The target is a DUF6894 domain-containing protein from Georhizobium profundi.

Target sequence: MSIPMPRYFFDVIDAAGVHRDQEGQLFPTAQAADDEALIALLDIAREDMPKRRGGSLRIDVRNDQDNSIARKFLEVHQDVIEG

Starting nanobody, numbered sequentially along the chain: DVQLVESGGGLVQAGGSLRVSCAASGRTSSTYIMGWFRQAPGKEREFVAAIRWSSGRTYYADSVKGRFTISRDSAKNTVYLQMNSLKPEDTAVYYCAASGSSYAPLYLTPDSFDYWGQGTQVTVSS

In silico complex, binder last:
């Protein structure tokens, strides 16, 4: 039996605003899409947050019916220590 | 800037296999993802496959999953696309692409990629 894979969308919210996903990606389950969102959140943070010395990043996962099904949020704060 | 050079295109019979390559040069250290798009006559350029440079994580369009394999040789700054079980609908110009944006793996569209090769023709005869 062949079952079409559902499509999921990943909106990224950062300091510049919302980067709405118009294309989406196929995953066999909502859990697989949710796992991808976590991986993507951590990958983006690893590449970008050291350059900004912190910040906030959120990924919202939507299904193909435009329903939000998950959110991943990461925030790094840095206090300046007198040197 | 990054320069991308494709090679390995050609003519192959349906059911056959072909491997295309893309060598990157220039400021390659700022590249987060490399991959392949294709454009058939009269159609929009569409995503085929990509590989995230830091982790090796791969991404595939549904139409090629299970048939195509993207891989990399980081020592040579080169990505490869192994195309198996080729179909006439795979006929297209295949473009290597790269992005300096860490967001690009979530948005695998032409607008997310900064650097493009000149393309290599792949023709699959029926």
């Amino acid at each position: 039996m062949s079952i079409p894979m559902p499509r999921y969308f990943f909106d990224v919210i950062d300091a510049a605003g919302v980067h709405r996903d118009q294309e989406g990606q196929l995953f066999p389950t909502a859990q697989a899409a949710d796992d991808e969102a976590l991986i993507a959140l951590l990958d983006i943070a690893r590449e970008d947050m050291p350059k900004r010395r912190g910040g906030s990043l959120r990924i919202d996962v939507r299904n193909d019916q435009d329903n939000s099904i998950a959110r991943k949020f990461l925030e790094v704060h840095q206090d300046v220590i007198e040197g | 800037d990054v320069q991308l050079v494709e090679s390995g295109g050609g003519l192959v019979q349906a059911g056959g296999s072909l491997r295309v390559s893309c060598a990157a040069s220039g400021r390659t250290s700022s590249t987060y993802i490399m991959g392949w798009f294709r454009q058939a006559p009269g159609k929009e350029r569409e995503f085929v496959a990509a590989i995230r440079w830091s982790s090796g994580r791969t991404y595939y369009a549904d139409s090629v999953k299970g048939r195509f394999t993207i891989s990399r040789d980081s020592a040579k700054n080169t990505v490869y696309l192994q195309m198996n079980s080729l179909k006439p609908e795979d006929t297209a110009v295949y473009y290597c692409a790269a992005s300096g944006s860490s967001y690009a793996p979530l948005y695998l569209t032409p607008d997310s990629f900064d650097y493009w090769g000149q393309g290599t023709q792949v023709t699959v005869s029926s």

Every structure and every effect on binding described here is a computed prediction, and none has been measured.

## Two edits in CDR3

Does a binder carrying P105G and D111S outperform the starting design? Its P105 makes a backbone hydrogen bond to target Q25, while D111 has no steady contact.

It does, by a large predicted margin, and becomes the parent sequence. G105 only grazes Q25, and S111 stays unengaged. Elsewhere, binder R52, R57 and S102 gain contacts with target E47, D43 and I44 respectively, while binder Y107 loses a hydrogen bond to target H19's backbone. A freer loop or the removal of negative charge near an acidic target might help.

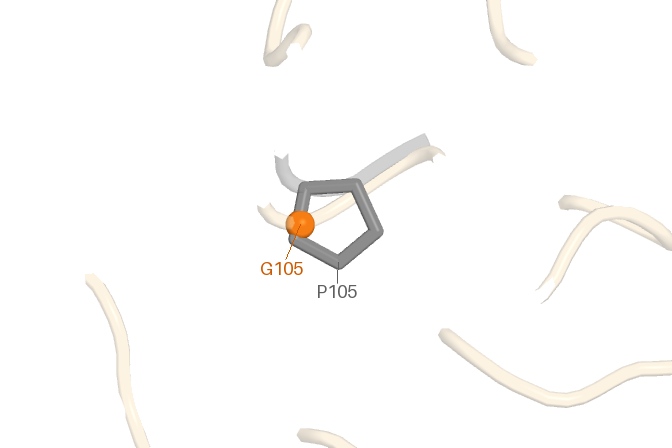
P105G, with no target residue close enough to draw; close-ups show old side chains in gray, new ones in orange and target residues in blue. Here and below, any dashes link polar atoms that lie close in one sampled model; only those that persist from model to model count as bonds in the text.

## An edit in each loop

What would you expect from S29H, R57K and T109P? Binder R57 forms salt bridges with target E36 and D43 and rests against I39. S29 has no steady contact, and T109 brushes target E23.

Expect much weaker predicted binding, with no reliable pose. Lysine keeps the charge but may not span both acids, and proline could distort CDR3.

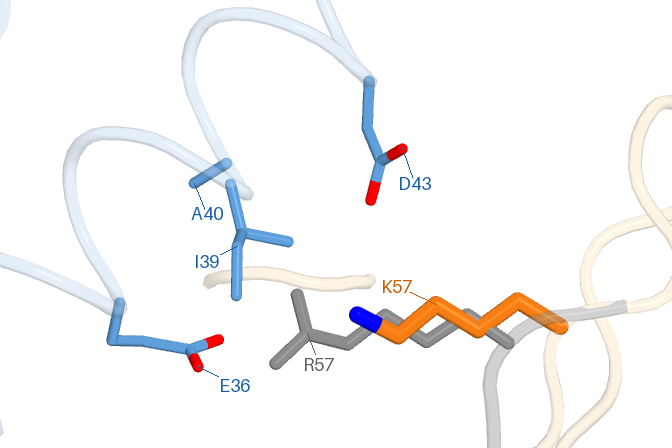
R57K beside target E36, I39, A40 and D43.

## Positions 57 and 103

Should we prioritize R57G with Y103I? Binder R57 pairs with those two acids, while Y103 lies against target V12, I44 and L57 and hydrogen-bonds to D14.

No, predicted binding falls steeply, and the complex is uncertain. Glycine cannot form salt bridges and isoleucine has no hydroxyl, so two anchors are probably lost together.

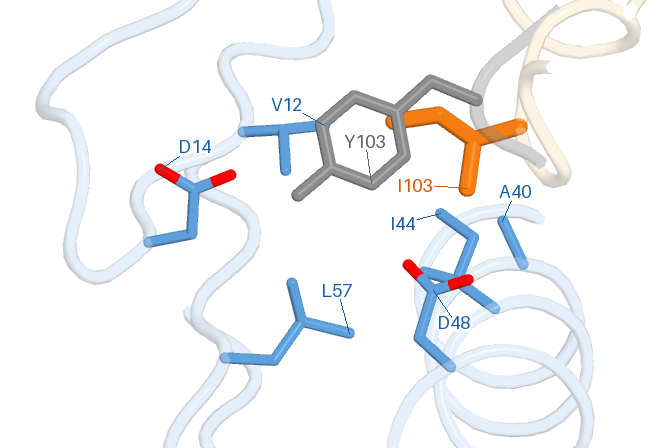
Y103I, overlaid on the parent pose, with target V12, D14, A40, I44, D48 and L57.

## Three larger side chains

How do S54R, S102W and L106Y alter recognition? Binder S54 hydrogen-bonds to target E47. S102 touches target I44 and E47 and hydrogen-bonds to D48, while L106 sits against target F10 and A40.

Predicted recognition worsens greatly, and no dependable pose emerges. All three replacements are bulkier, so crowding is plausible.

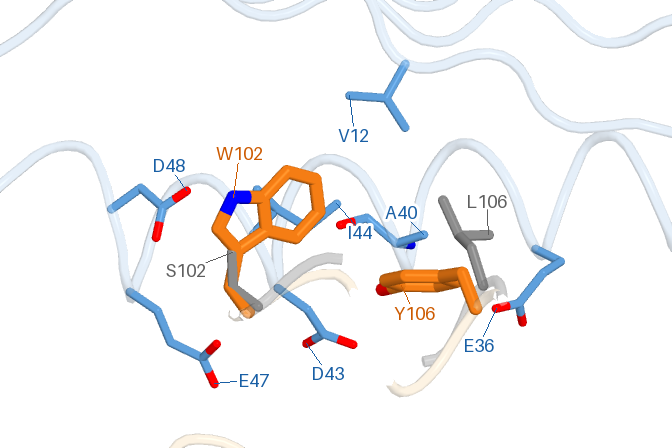
L106Y and S102W, overlaid on the parent pose, near target A40, I44, E47 and D48.

## Three tyrosines

Do Y32H, Y59R and Y107W make the binder stick better? Its Y32 touches target E47 and hydrogen-bonds to K51, and Y59 skims target D43. Y107 lies against target V12, H19 and D21 and hydrogen-bonds to F10's backbone.

Yes, predicted binding improves, and this candidate becomes the parent sequence. H32 and W107 preserve the old contacts. R59 adds a salt bridge to target E36 and a hydrogen bond to Q25, an attractive explanation, although no candidate isolates it.

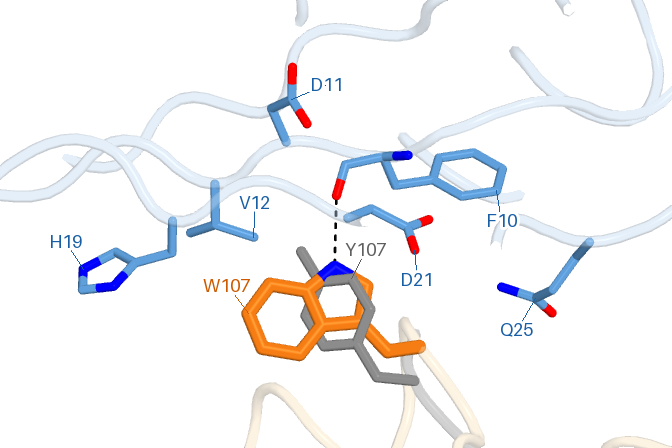
Y107W beside target F10, V12, H19 and D21.

## Along CDR3

Is it fair to say that Y103L, W107Y and T109S beat the parent sequence? Binder Y103 touches target V12, H19, I44 and L57 and hydrogen-bonds to D14. W107 covers target V12, H19 and D21, and T109 meets target E23.

No, the candidate is predicted to underperform. Y107 gains hydrogen bonds to target H19, and S109 gains one to E23, but L103 loses D14 and L57. Those losses may outweigh the new bonds.

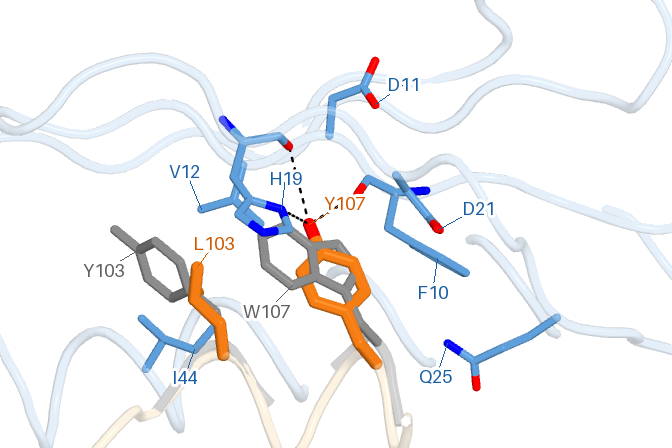
W107Y and Y103L near target F10, V12, H19, D21 and I44.

## Positions 59 and 102

What should happen with R59Y and S102R? Binder R59 engages target E36 and Q25, and S102 hydrogen-bonds to target D48 beside I44 and E47.

Binding is expected to be far weaker, with no trustworthy pose. Restoring tyrosine forfeits a salt bridge, and arginine may be too long for the serine's site despite the acids nearby.

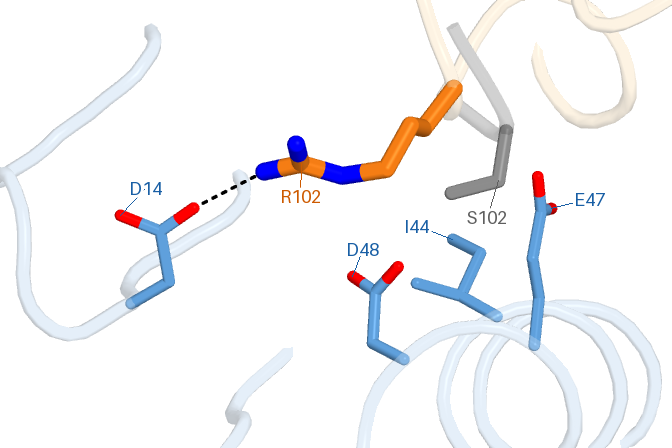
S102R beside target D14, I44, E47 and D48.

## A serine and two leucines

Is a candidate with S54T, L106T and L108Y worth prioritizing? Binder S54 hydrogen-bonds to target E47, and L108 just reaches target Q25. L106 nestles among target F10, A40, I44 and I59, its backbone bonded to Q25.

No, predicted binding drops sharply and the placement is uncertain. A short, polar threonine probably suits leucine's hydrophobic pocket poorly, though the other edits may contribute.

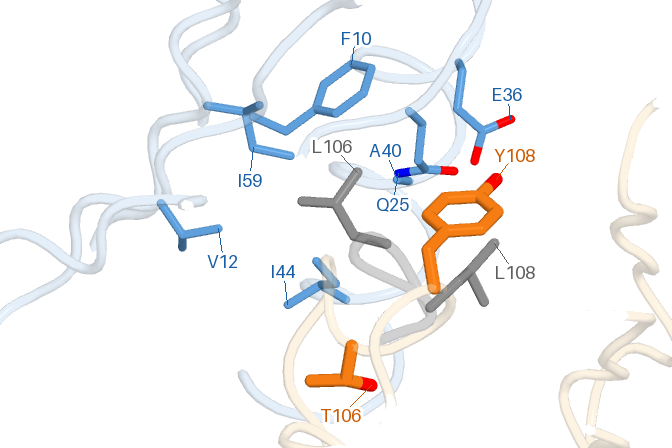
L106T and L108Y, overlaid on the parent pose, near target F10, Q25, A40, I44 and I59.

## Positions 103 and 106

What do Y103D and L106V do to recognition? Both original binder residues lie on the target's hydrophobic patch around I44, and Y103 also hydrogen-bonds to target D14.

Modelled recognition is much worse, without a convincing pose. Aspartate would bring negative charge toward D14, while valine may be too short to fill the pocket.

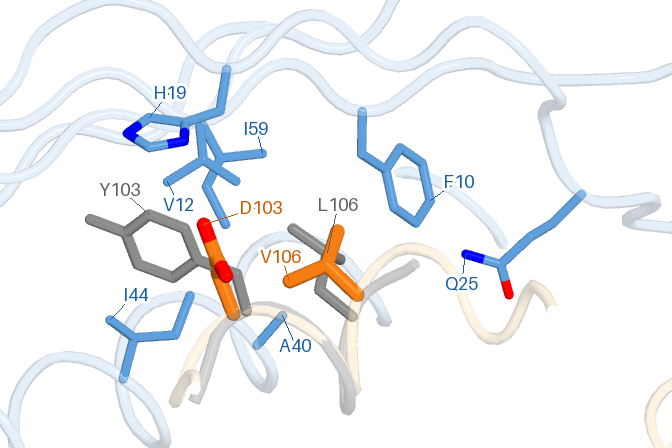
L106V and Y103D near target F10, V12, H19, I44 and I59.

## A pair of charges

Would Y103R with S111D help the binder hold on? Its Y103 spans target V12, H19, I44, L57 and D14, whereas S111 has no steady partner.

No, predicted binding is far worse. R103 forms a salt bridge with D14 and keeps V12 and H19, but loses I44 and L57. The charge pair apparently cannot replace the ring, and D111, though it makes no steady contact, may add a penalty.

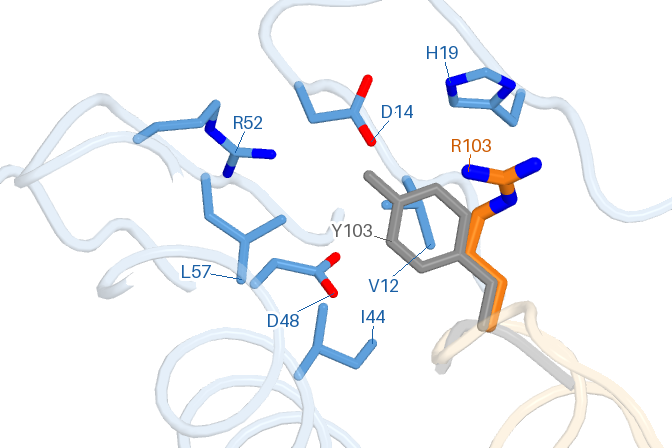
Y103R beside target V12, D14, H19, I44 and L57.

## Positions 55 and 103

Does Y103R outperform the parent sequence when paired with S55N? Binder S55 only brushes target D43, and Y103 holds the same hydrophobic patch and D14.

No, it is predicted to underperform, though less severely than the previous candidate. N55 hydrogen-bonds to D43, and binder H32 and S102 gain hydrogen bonds to target E47. Yet R103 again pairs with D14 while losing I44 and L57, suggesting that this hydrophobic contact matters.

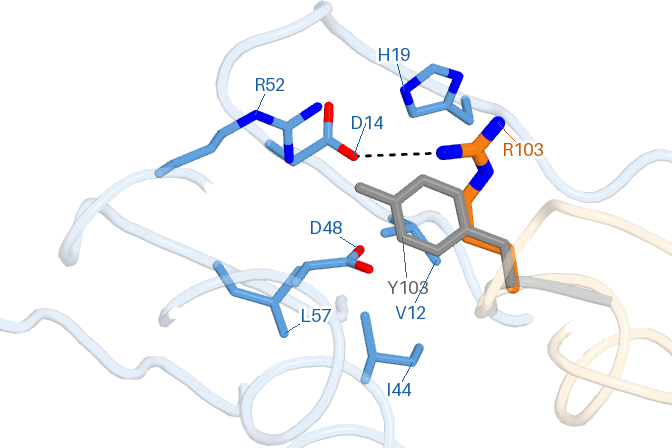
Y103R with target V12, D14, I44, D48 and L57.

## Two arginines in CDR2

What would you anticipate from R52H and R57L? Binder R52 forms salt bridges with target D43 and E47, and R57 with target E36 and D43.

Expect a large fall in predicted binding and no well-defined pose. Leucine is neutral and histidine mostly so, which probably leaves the target's acidic helix short of partners.

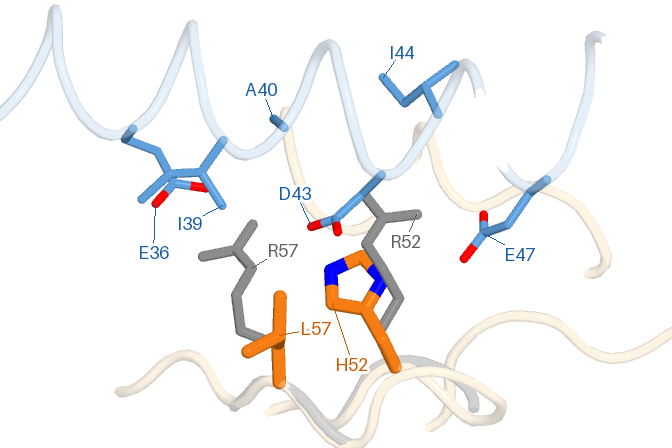
R57L and R52H, overlaid on the parent pose, near target E36, I39, D43 and E47.

## Positions 54 and 108

Should S54N with L108A be high on our list? Binder S54 sits against target E47 and hydrogen-bonds to it, while L108 has only glancing contact with target Q25.

No, computed binding falls a long way. N54 loses the hydrogen bond and A108 has no steady contact, although binder H32 gains a bond to E47. These modest changes do not readily explain so large a drop.

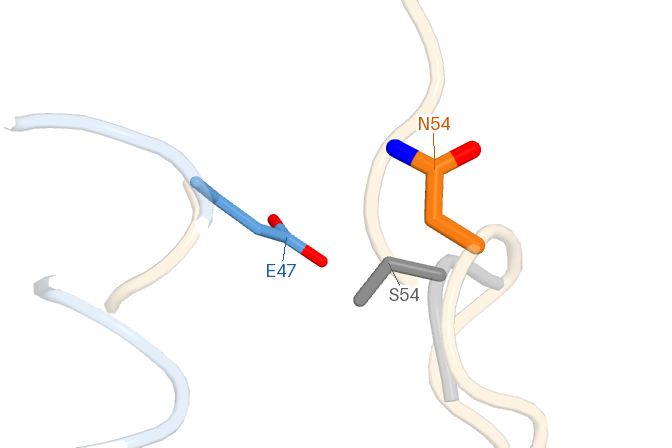
S54N beside target E47.

## Positions 33 and 55

How do I33V and S55N affect recognition? Binder I33 has no steady target contact, and S55 lies at the edge of target D43.

Predicted recognition improves, and this candidate becomes the parent sequence. N55 hydrogen-bonds to D43, and binder H32 gains a hydrogen bond to target E47. Asparagine's longer reach may help, although V33, still without steady contact, could act indirectly.

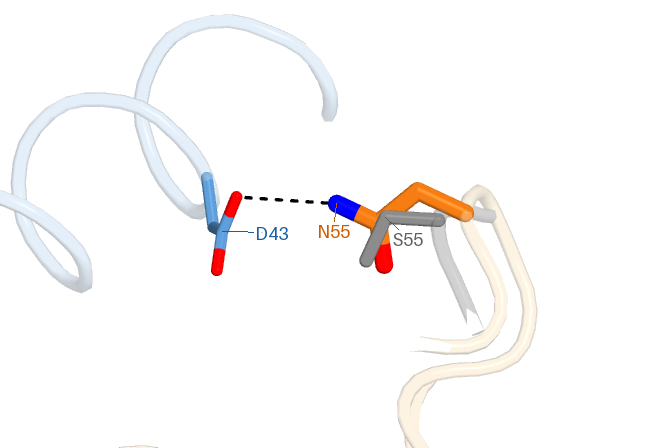
S55N beside target D43.

## Rearranging basic residues

Does the binder grip better with H32R, R59H and S102K? Its H32 hydrogen-bonds to target E47 and K51, R59 engages target E36 and Q25, and S102 hydrogen-bonds to target D48.

No, predicted binding is much worse, and the pose is unresolved. R32 might repel K51, H59 probably gives up the salt bridge, and K102 may be crowded.

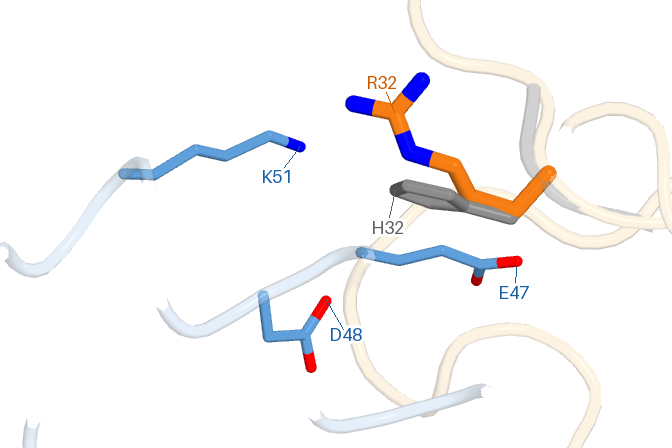
H32R, overlaid on the parent pose, with target E47, D48 and K51.

## Two serines

Can we say that S54H with S102R surpasses the parent sequence? Binder S54 and S102 hydrogen-bond to target E47 and D48 respectively, and S102 also touches I44 and E47.

We cannot, as it is predicted to fall far behind. H54 keeps its bond, and R102 forms salt bridges with target D14 and D48. However, R102 leaves I44 and E47 and approaches the target's own R52, while binder H32 loses its bond to target K51. Repulsion and displacement plausibly outweigh the new pairs.

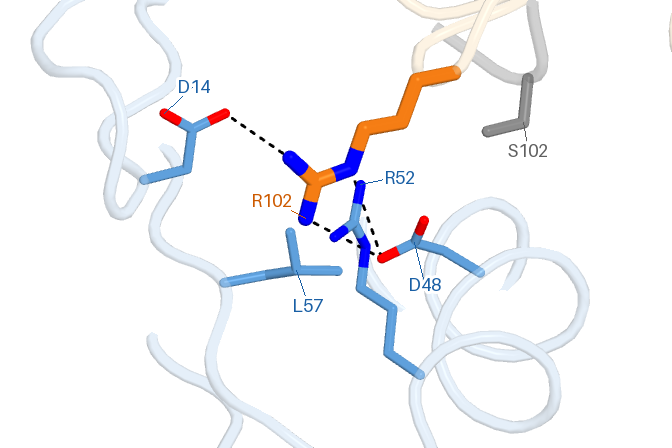
S102R, with the parent overlaid on the new pose, near target D14, D48, R52 and L57.

## Two arginines and a tyrosine

What would you expect of R52K, R57W and Y103W? Binder R52 pairs with target D43 and E47, R57 meets target D43 and I39, and Y103 links the hydrophobic patch to target D14.

Expect far weaker predicted binding, with no reliable placement. Lysine may bridge two acids less well, W57 has no charge, and W103 trades a hydroxyl for bulk.

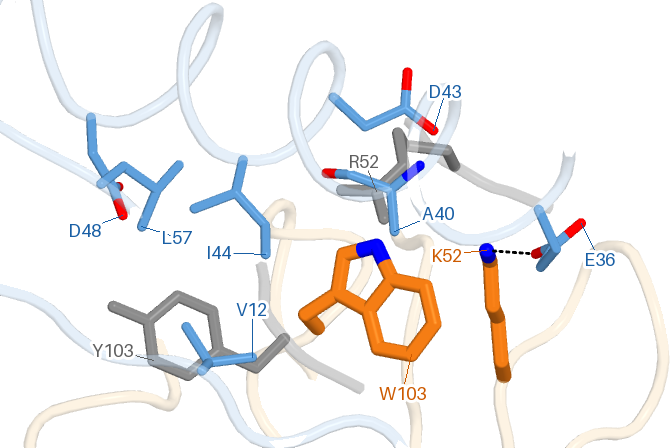
Y103W and R52K near target V12, D43, I44, D48 and L57.

## What does this target want?

The best design carries Y32H, I33V, S55N, Y59R, P105G, Y107W and D111S. It has a confidently modelled interface and is predicted to bind far better than the start.

Final sequence: DVQLVESGGGLVQAGGSLRVSCAASGRTSSTHVMGWFRQAPGKEREFVAAIRWSNGRTRYADSVKGRFTISRDSAKNTVYLQMNSLKPEDTAVYYCAASGSSYAGLWLTPSSFDYWGQGTQVTVSS

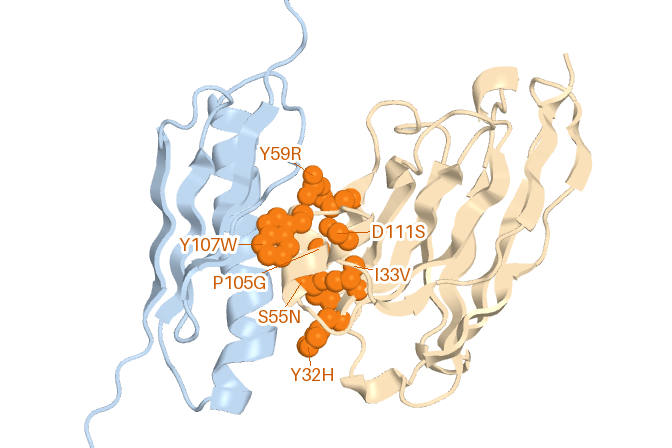
The final complex, with the target pale blue, the binder pale orange and side chains that differ from the start as orange spheres.

The predictions favor arginines at binder positions 52, 57 and 59, facing target E36, D43 and E47. Around them, they favor compact hydrogen-bonding residues: binder H32 for target E47 and K51, S54 for E47, N55 for D43 and S102 for D48.

On the hydrophobic side, they favor binder Y103, whose ring reaches target I44 and L57 while it hydrogen-bonds to D14. They also favor binder L106 among target F10, A40, I44 and I59, and an aromatic residue at 107, tryptophan in the best design, over target V12, H19 and D21.

They disfavor candidates that replace those arginines, enlarge binder S54 or S102, or exchange Y103 or L106. Since edits always came in groups, each individual preference remains an inference. Even on this acidic surface, a new salt bridge appears to help only where the side chain fits and existing contacts survive.